Our target is frataxin from Hexamita inflata, and the binder is a nanobody, with both chains numbered straight through from their first residue.

Target sequence: MNSHVCKCEPFTAIADKCLEEVTKYIDKKLPDAETKESHGVFAFKTDAGEFVLNRQVPEKQMWLSSPVSGPSHFDYVQNRFYEKNKKIGLSELLEKEIDQILKQ

Starting binder sequence: QVKLEESGGGLVQAGGSLRLSCAASGRTFDIIMMGWFRQTPGKERELVAAIFRDYDPPHYADSVKGRFTISRDNAKSTVYLQMNSLKPEDTAVYYCAAQTPDSDTYYWGPGTQVTVSS

Predicted starting complex, target first:
């Protein structure tokens, strides 16, 4: 049987994997941070304020509310989440901002 | 099984304020996000603001951050959009939206017109 009848992953699966990877990253970089997970949302608190990352299935986007850079809307392109207006990927943005917070 | 009803739209001068309300009925316990989108003729609906059942802060479009505030009254299953410092560019039909878990669509209200004159 040909297993390549459809190559598309559901956006929900892609987004939930993204939430899991960000959760693991934050648990490693900020092990003492207060975190919360529910219904496609991951939130964590820092000295700069609270970050909220959520999947938006109808938009096929990940939305980030950042106390450092404000709202971001990431499209899934070329196997990564990318914010076209800020010209930055989700992972890169989080790494940059967490590094900034840790240097304070 | 969620029904949304908006109110509060109208005509206002630039620099003025309006408050929109959206009342949800039906299976409101399942709602995990409520928000506002807006639409001008010939364009797709665009996000304005969203609030989550269990989390703070709300999410805003860049164009309205600092001017618009979304809030929720869980006792009434109602969401509000306080719109301050209104600009002619804010003129649009404003739609309330609600999201339930695992939904790949939103529930929508019928919309309310906001017109900002210069």

Everything that follows is computed, not measured: a model predicts the structures, and the changes in binding come from scoring those predicted interfaces.

**Variant 1: H59R**

We begin with a single edit in CDR2, H59R, and it is a far poorer predicted binder than the starting design, which stays as the running best. In that design, the binder's His59 lies against the target's Trp63, Leu64, Pro71 and His73, and hydrogen-bonds to Ser65 and His73. With arginine, the model finds no placement it trusts, so we can't read the new contacts. A likely reason is size and charge: arginine is longer than histidine and carries a full positive charge into a spot where a compact ring was already well surrounded.

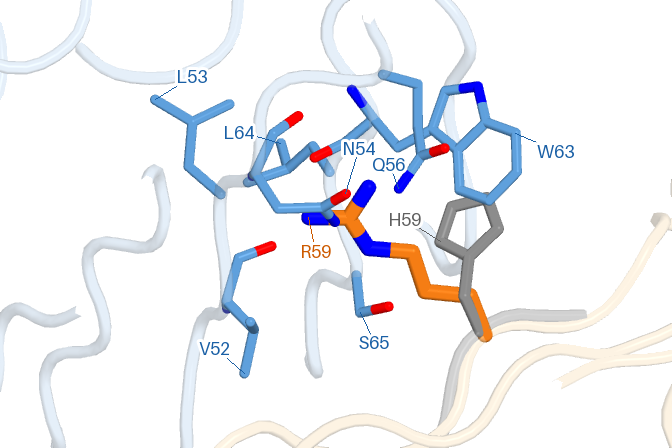
H59R, with the old side chain in gray, the new one in orange and target residues Val52, Leu53, Asn54, Gln56, Trp63, Leu64 and Ser65 in blue; the variant is laid onto the earlier design's pose. Here and below, any dashes link polar atoms that lie close in one sampled model; the description keeps to bonds found in a majority of the models.

**Variant 2: R53V and P101I**

The next variant pairs R53V in CDR2 with P101I in CDR3. It is a poorer predicted binder, by a plain margin, and the running best doesn't change. The binder's Arg53 has no lasting contact with the target to lose. Pro101 does have one, resting against the target's His39. The variant's own interface is modelled too uncertainly to show what either new side chain does. The contacts don't explain this result, and nothing here separates the two edits.

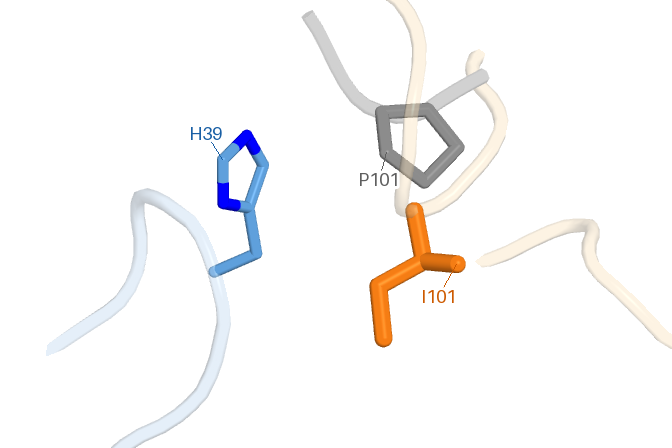
P101I in CDR3, near the target's His39.

**Variant 3: A50I and Y55V**

Now two CDR2 edits, A50I and Y55V. Together they make a far poorer predicted binder, so we stay with the starting design. Ala50 has only a marginal contact with the target's Trp63. Tyr55 does more, covering the target's Lys36, Ser38 and Val41. The model can't place either replacement with confidence. Valine is much smaller than tyrosine and has no aromatic ring, so lost coverage at position 55 may be part of the cost. The bulkier residue at 50 could matter as well.

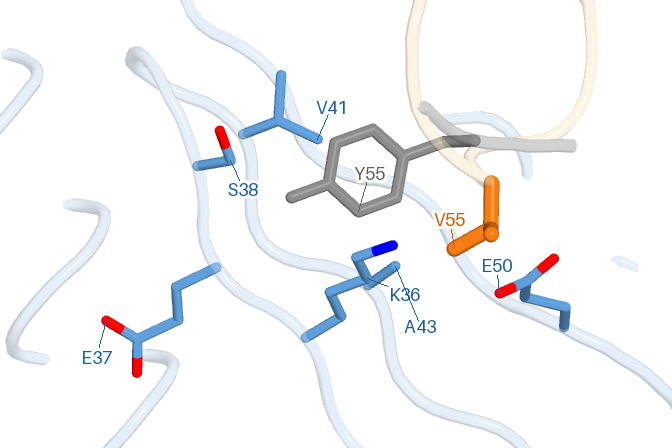
Y55V, laid onto the earlier design's pose, with target residues Lys36, Glu37, Ser38, Val41, Ala43 and Glu50.

**Variant 4: F52N and Y55S**

Here CDR2 takes F52N and Y55S, and again the predicted binding is far poorer than the running best, which is kept. Before the change, the binder's Phe52 sits against the target's Asn54, while Tyr55 covers Lys36, Ser38 and Val41. Afterwards there is no trustworthy pose to inspect. Both edits trade a large aromatic side chain for a small polar one, and the loss of that contact surface is a reasonable suspect. The pair can't tell us which loss weighs more.

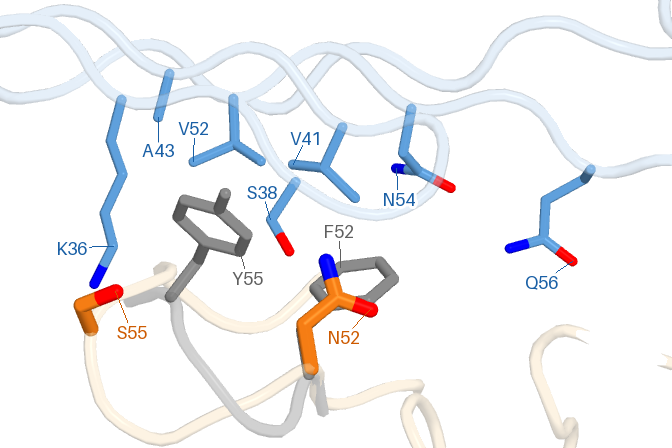
Y55S and F52N, laid onto the earlier design's pose, with target residues Lys36, Ser38, Val41, Ala43, Val52, Asn54 and Gln56.

**Variant 5: P57N**

This is a single edit in CDR2, P57N. It is a better predicted binder than the starting design, and it becomes the running best. Pro57 only grazes the target's Glu50, Val52 and Ser65, whereas Asn57 settles against Ser65. Elsewhere, the binder's Tyr106 gains a hydrogen bond to the target's Glu59, and Leu47 gives up its contact with His73. One inference is that position 57 does better without proline's rigid ring. Because the edit stands alone, the gain belongs to it, including any shifts it causes further away.

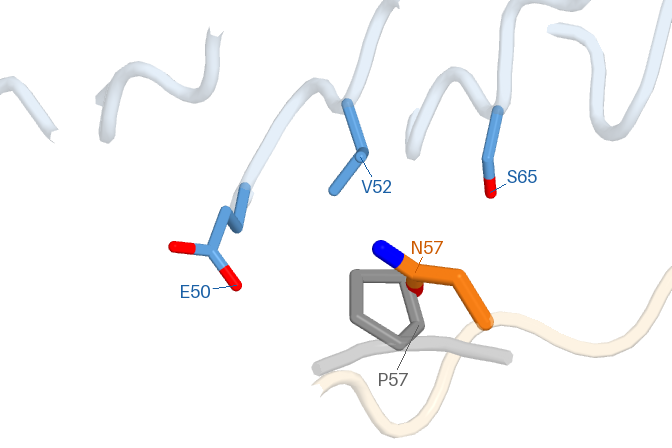
P57N in CDR2, with target residues Glu50, Val52 and Ser65.

**Variant 6: P101I and D102Y**

We build on Asn57 with two neighboring CDR3 edits, P101I and D102Y. The pair is a better predicted binder and replaces the running best. Ile101 keeps proline's contact with the target's His39. Tyr102 makes no lasting contact, so Asp102's hydrogen bond to His39 is gone. The notable gain is next door: the binder's Asp104 now lies against the target's Arg55 and forms a salt bridge with it. Phe52 loses Trp63, and Tyr106 loses its packing against Glu59. The new pairing of opposite charges may outweigh those losses. P101I also appeared in Variant 2, beside R53V, and fared worse there, so we can't credit it alone.

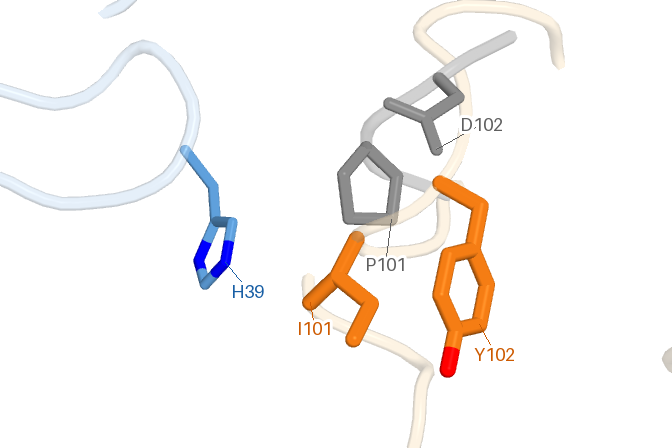
P101I and D102Y in CDR3, near the target's His39.

**Variant 7: A50F and D104E**

The edits are A50F in CDR2 and D104E in CDR3. This is a far poorer predicted binder, and the running best stands. Phe50 still packs against the target's Trp63, as Ala50 did. Glu104 gives up Arg55 and Val57, salt bridge included, and hydrogen-bonds to Thr12 instead. The binder's Met33 gains contact with Trp63, and Phe52 with Val52, yet neither rescues the design. Glutamate has the same charge as aspartate but is one carbon longer, and that difference in length may be enough to upset the pairing with Arg55. The bulk of Phe50 remains a second suspect.

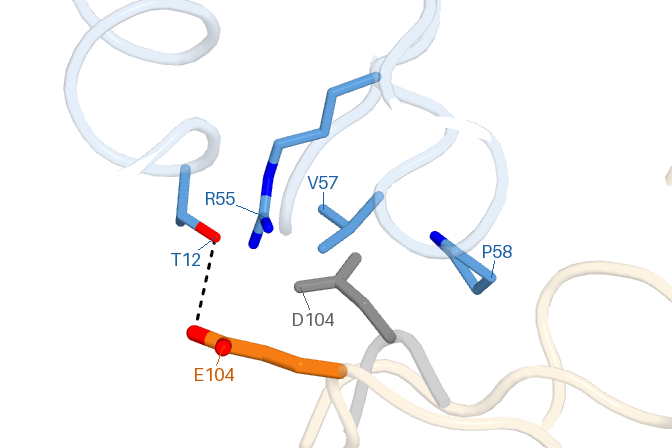
D104E in CDR3, with target residues Thr12, Arg55, Val57 and Pro58.

**Variant 8: Q99R**

One edit this time, Q99R in CDR3, and the result is a far poorer predicted binder; the running best holds. Gln99 hydrogen-bonds to the target's Gln56. Arg99 drops that bond, and its side chain reaches the backbone of His39 and Arg55 instead. The binder's His59 also loses its packing on His73, and Tyr106 its hydrogen bond to Glu59. So new hydrogen bonds don't guarantee a gain. Arginine's positive charge, now close to the target's own Arg55, may be part of the problem.

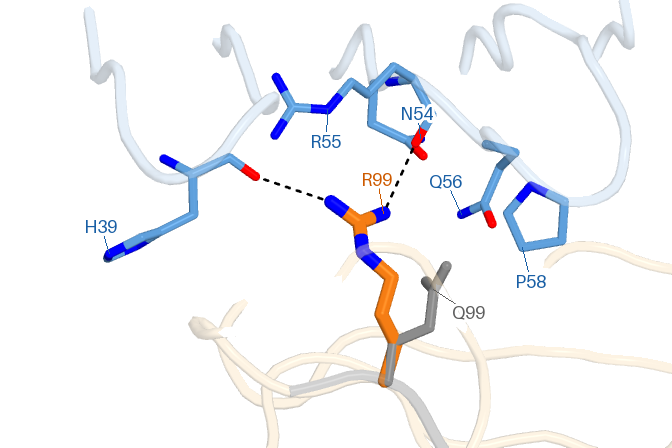
Q99R in CDR3, with target residues His39, Asn54, Arg55, Gln56 and Pro58.

**Variant 9: F52E and H59F**

Back in CDR2, we combine F52E with H59F. The variant is predicted to bind far more poorly than the running best, so neither edit is carried forward. Phe52 had been resting on the target's Asn54. His59 had been packed against Trp63, Pro71 and His73, with a hydrogen bond to His73. The new interface can't be read with confidence. Phenylalanine keeps a ring at position 59 but can't hydrogen-bond through its side chain, which may matter here. The charged Glu52 is changed at the same time, so the blame stays shared.

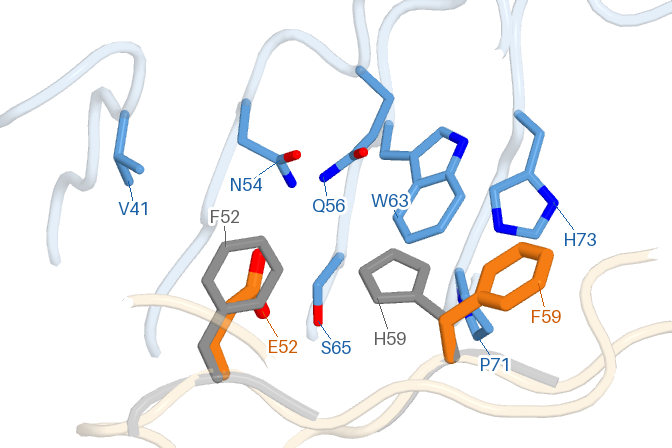
H59F and F52E, laid onto the earlier design's pose, with target residues Val41, Asn54, Gln56, Trp63, Ser65, Pro71 and His73.

**Variant 10: I32K and F52L**

I32K in CDR1 joins F52L in CDR2, and this is a better predicted binder: our new running best. Ile32 had only brushed the target's His39; the side chain of Lys32 hydrogen-bonds to that residue's backbone. There is a possible price, since lysine also brings a positive charge close to the target's Arg55. Leu52 keeps the contact with Asn54 and adds Val41, a natural match between nonpolar side chains. His59 picks up Leu64 as well. The two edits arrive together, so their shares can't be separated.

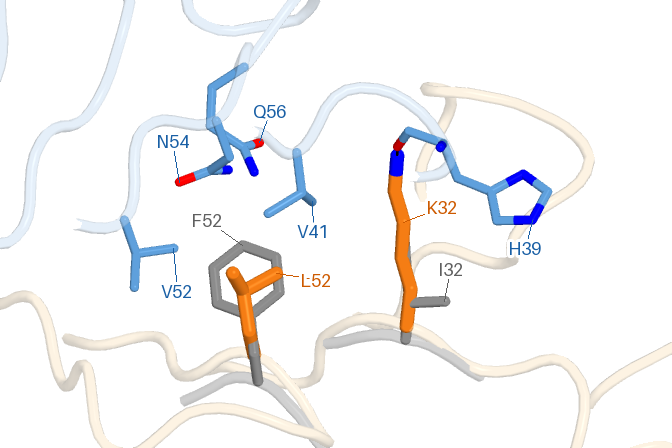
F52L and I32K, with target residues His39, Val41, Val52, Asn54 and Gln56.

**Variant 11: K32N and L52F**

Now the same two positions change again, with K32N and L52F. Against the running best this is a far poorer predicted binder, and Lys32 and Leu52 stay. Asn32 makes no lasting contact, so the hydrogen bond to the backbone of His39 disappears, though so does the crowding of like charges near Arg55. Phe52 keeps Asn54 and gains Trp63, but loses Val41. The binder's Ile101 also comes away from His39. Asparagine is shorter than lysine, which may be why it fails to hold on there.

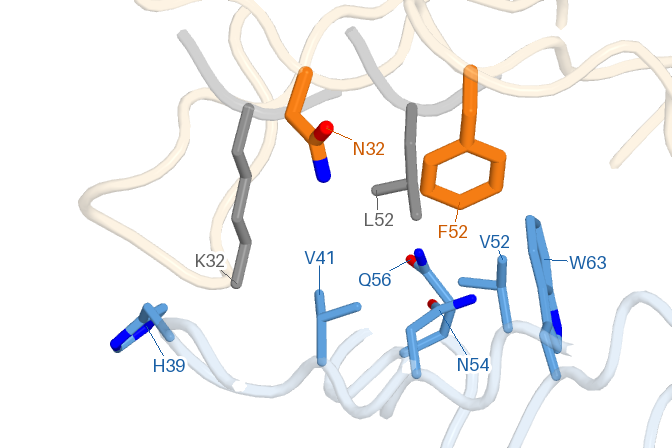
L52F and K32N, with target residues His39, Val41, Val52, Asn54, Gln56 and Trp63.

**Variant 12: M33Y and Y55A**

M33Y in CDR1 comes with Y55A in CDR2, and the pair is a far poorer predicted binder. The running best is unchanged. Met33 makes only light contact with the target's Gln56 and Trp63. Tyr55, in the current design, covers Val41, Ala43 and Val52. No reliable pose emerges for the variant. Alanine leaves little side chain to cover those three residues, a plausible cause, though the larger ring at position 33 can't be cleared.

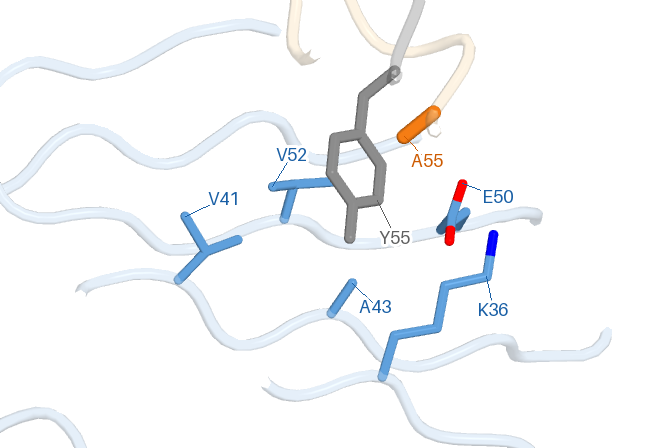
Y55A in CDR2, with target residues Lys36, Val41, Ala43, Glu50 and Val52.

**Variant 13: D30S and T105D**

With D30S in CDR1 and T105D in CDR3, the predicted binding is about the same, and the running best is kept. Position 30 has no lasting contact with the target either before or after. Position 105 grazes the target's Pro58 in both versions. Two edits that leave such slight contacts as they were would be expected to change little, and that is what the model reports.

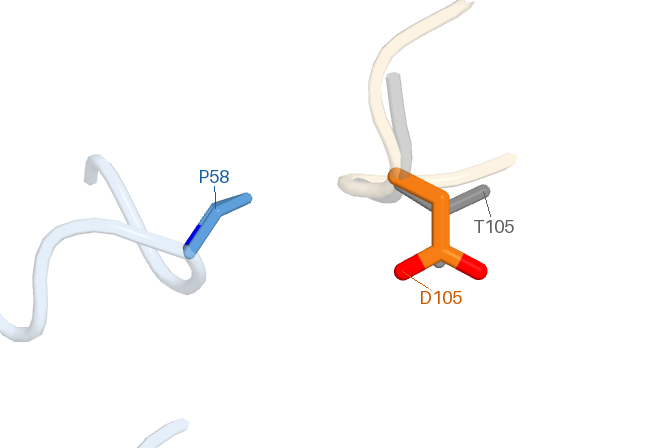
T105D in CDR3, near the target's Pro58.

**Variant 14: M33L and N57A**

We try M33L in CDR1 with N57A in CDR2. The combination is a better predicted binder and takes over as the running best. Leu33 still makes only light contact, now with the target's Asn54 as well as Gln56 and Trp63. Ala57 packs against Val52, where Asn57 had merely grazed Val52 and Ser65. The hydrogen bond from the binder's Tyr106 to Glu59 is lost. A small nonpolar side chain beside a valine is a sensible match, but M33L may contribute too.

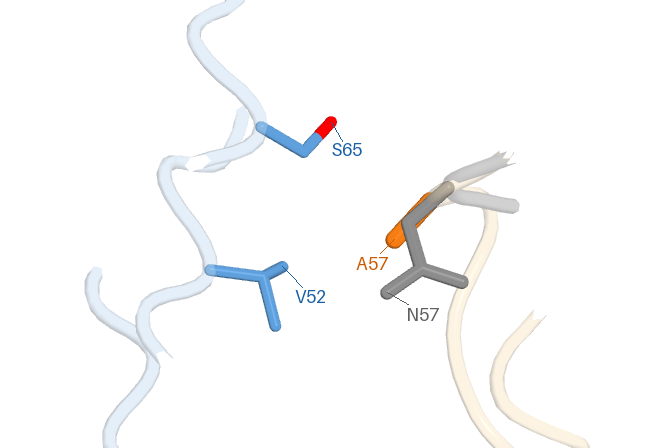
N57A in CDR2, with target residues Val52 and Ser65.

**Variant 15: T105F and Y106Q**

These are neighbors in CDR3, T105F and Y106Q, and together they give a far poorer predicted binder. The running best stays. Phe105 does gain packing on the target's Pro58. Gln106, however, has no lasting contact, so Tyr106's hydrogen bond to Gln56 and its packing on Pro58 both go. Further off, Lys32 loses its hold on His39 and Phe37 leaves Glu59, while Asp62 gains a salt bridge with the target's Lys84. Glutamine is polar but has no aromatic ring, and may not replace both of tyrosine's roles.

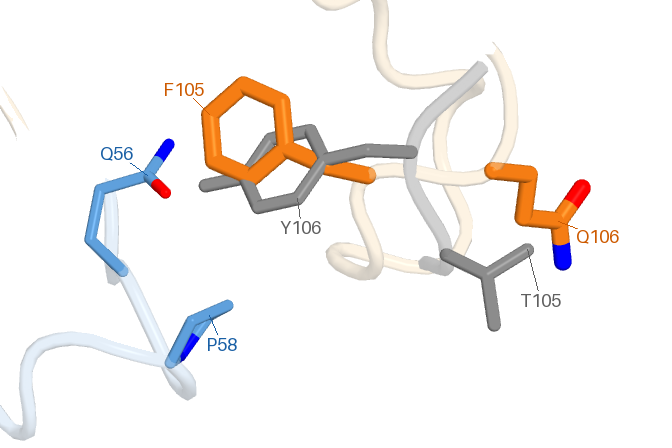
Y106Q and T105F, with the old binder laid onto the new pose and target residues Gln56 and Pro58.

**Variant 16: L33D and L52T**

L33D in CDR1 and L52T in CDR2 make a far poorer predicted binder, and both leucines remain in the running best. Leu33 touches the target's Asn54, Gln56 and Trp63 lightly; Leu52 packs on Val41 and Asn54. The model gives no dependable view of the replacements. Both edits put a polar or charged side chain where a nonpolar one had been, which probably suits neighbors such as Val41 and Trp63 less well.

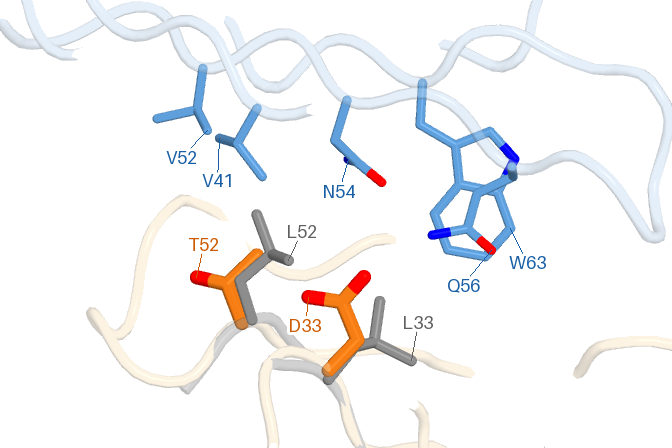
L52T and L33D, laid onto the earlier design's pose, with target residues Val41, Val52, Asn54, Gln56 and Trp63.

**Variant 17: A50T and D104L**

The edits are A50T in CDR2 and D104L in CDR3, and the outcome is a far poorer predicted binder than the running best. Ala50 had packed on the target's Trp63. Asp104 had packed on Arg55 and Val57, with its salt bridge to Arg55. The variant's pose is too uncertain to compare directly. Still, leucine has no charge and can't form a salt bridge, so losing that pairing is a likely part of the drop.

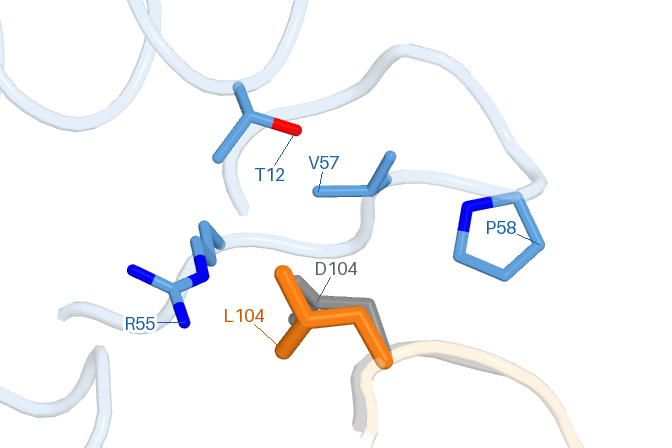
D104L, laid onto the earlier design's pose, with target residues Thr12, Arg55, Val57 and Pro58.

**The overall best**

The best design is the one from Variant 14. It carries I32K, M33L, F52L, P57A, P101I and D102Y relative to the start, and is a far better predicted binder than that starting design.

Final binder sequence: QVKLEESGGGLVQAGGSLRLSCAASGRTFDIKLMGWFRQTPGKERELVAAILRDYDAPHYADSVKGRFTISRDNAKSTVYLQMNSLKPEDTAVYYCAAQTIYSDTYYWGPGTQVTVSS

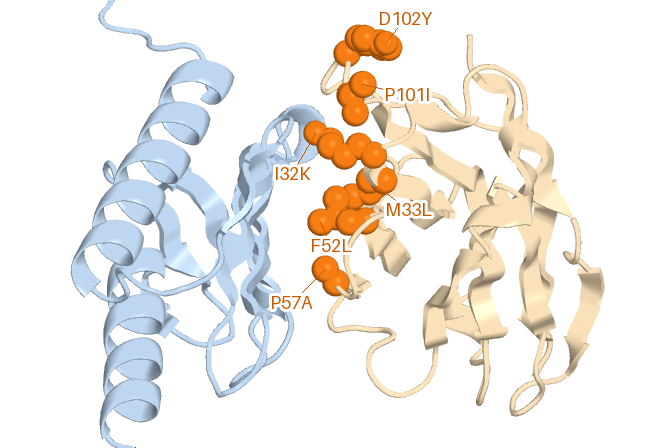
The whole final complex, with the target in pale blue, the binder in pale orange and the side chains that differ from the start as orange spheres.

**What this target wants from a binder**

The predictions favor keeping His59 for the patch around Trp63, Pro71 and His73. Arginine alone costs a great deal there, and phenylalanine fails alongside another edit. They also favor a tyrosine at 55 to cover Val41, Ala43 and Val52: valine, serine and alanine all fall far behind, though always with a partner edit.

At 52, a nonpolar side chain looks best, with leucine in the final design; asparagine, glutamate and threonine all sit in losing pairs. Position 57 favors a small residue over proline, and alanine ends up against Val52. Small also seems safest at 50, beside Trp63, although every larger residue tried there came with a second edit.

In CDR3, Asp104 answers the positive charge of Arg55, and neither glutamate nor leucine holds up in the pairs tested. Gln99 should stay neutral and polar to meet Gln56, since arginine alone does badly. Tyr106 appears useful for both its ring and its hydrogen bond. Ile101 keeps contact with His39, but its benefit is seen only together with Tyr102. In CDR1, Lys32 reaches the backbone of His39, despite sitting near Arg55.

The things to avoid, then, are extra positive charge at 59 or 99, polar replacements at 52, and shrinking Tyr55. Positions 30 and 105 look more forgiving, at least for the modest edits D30S and T105D.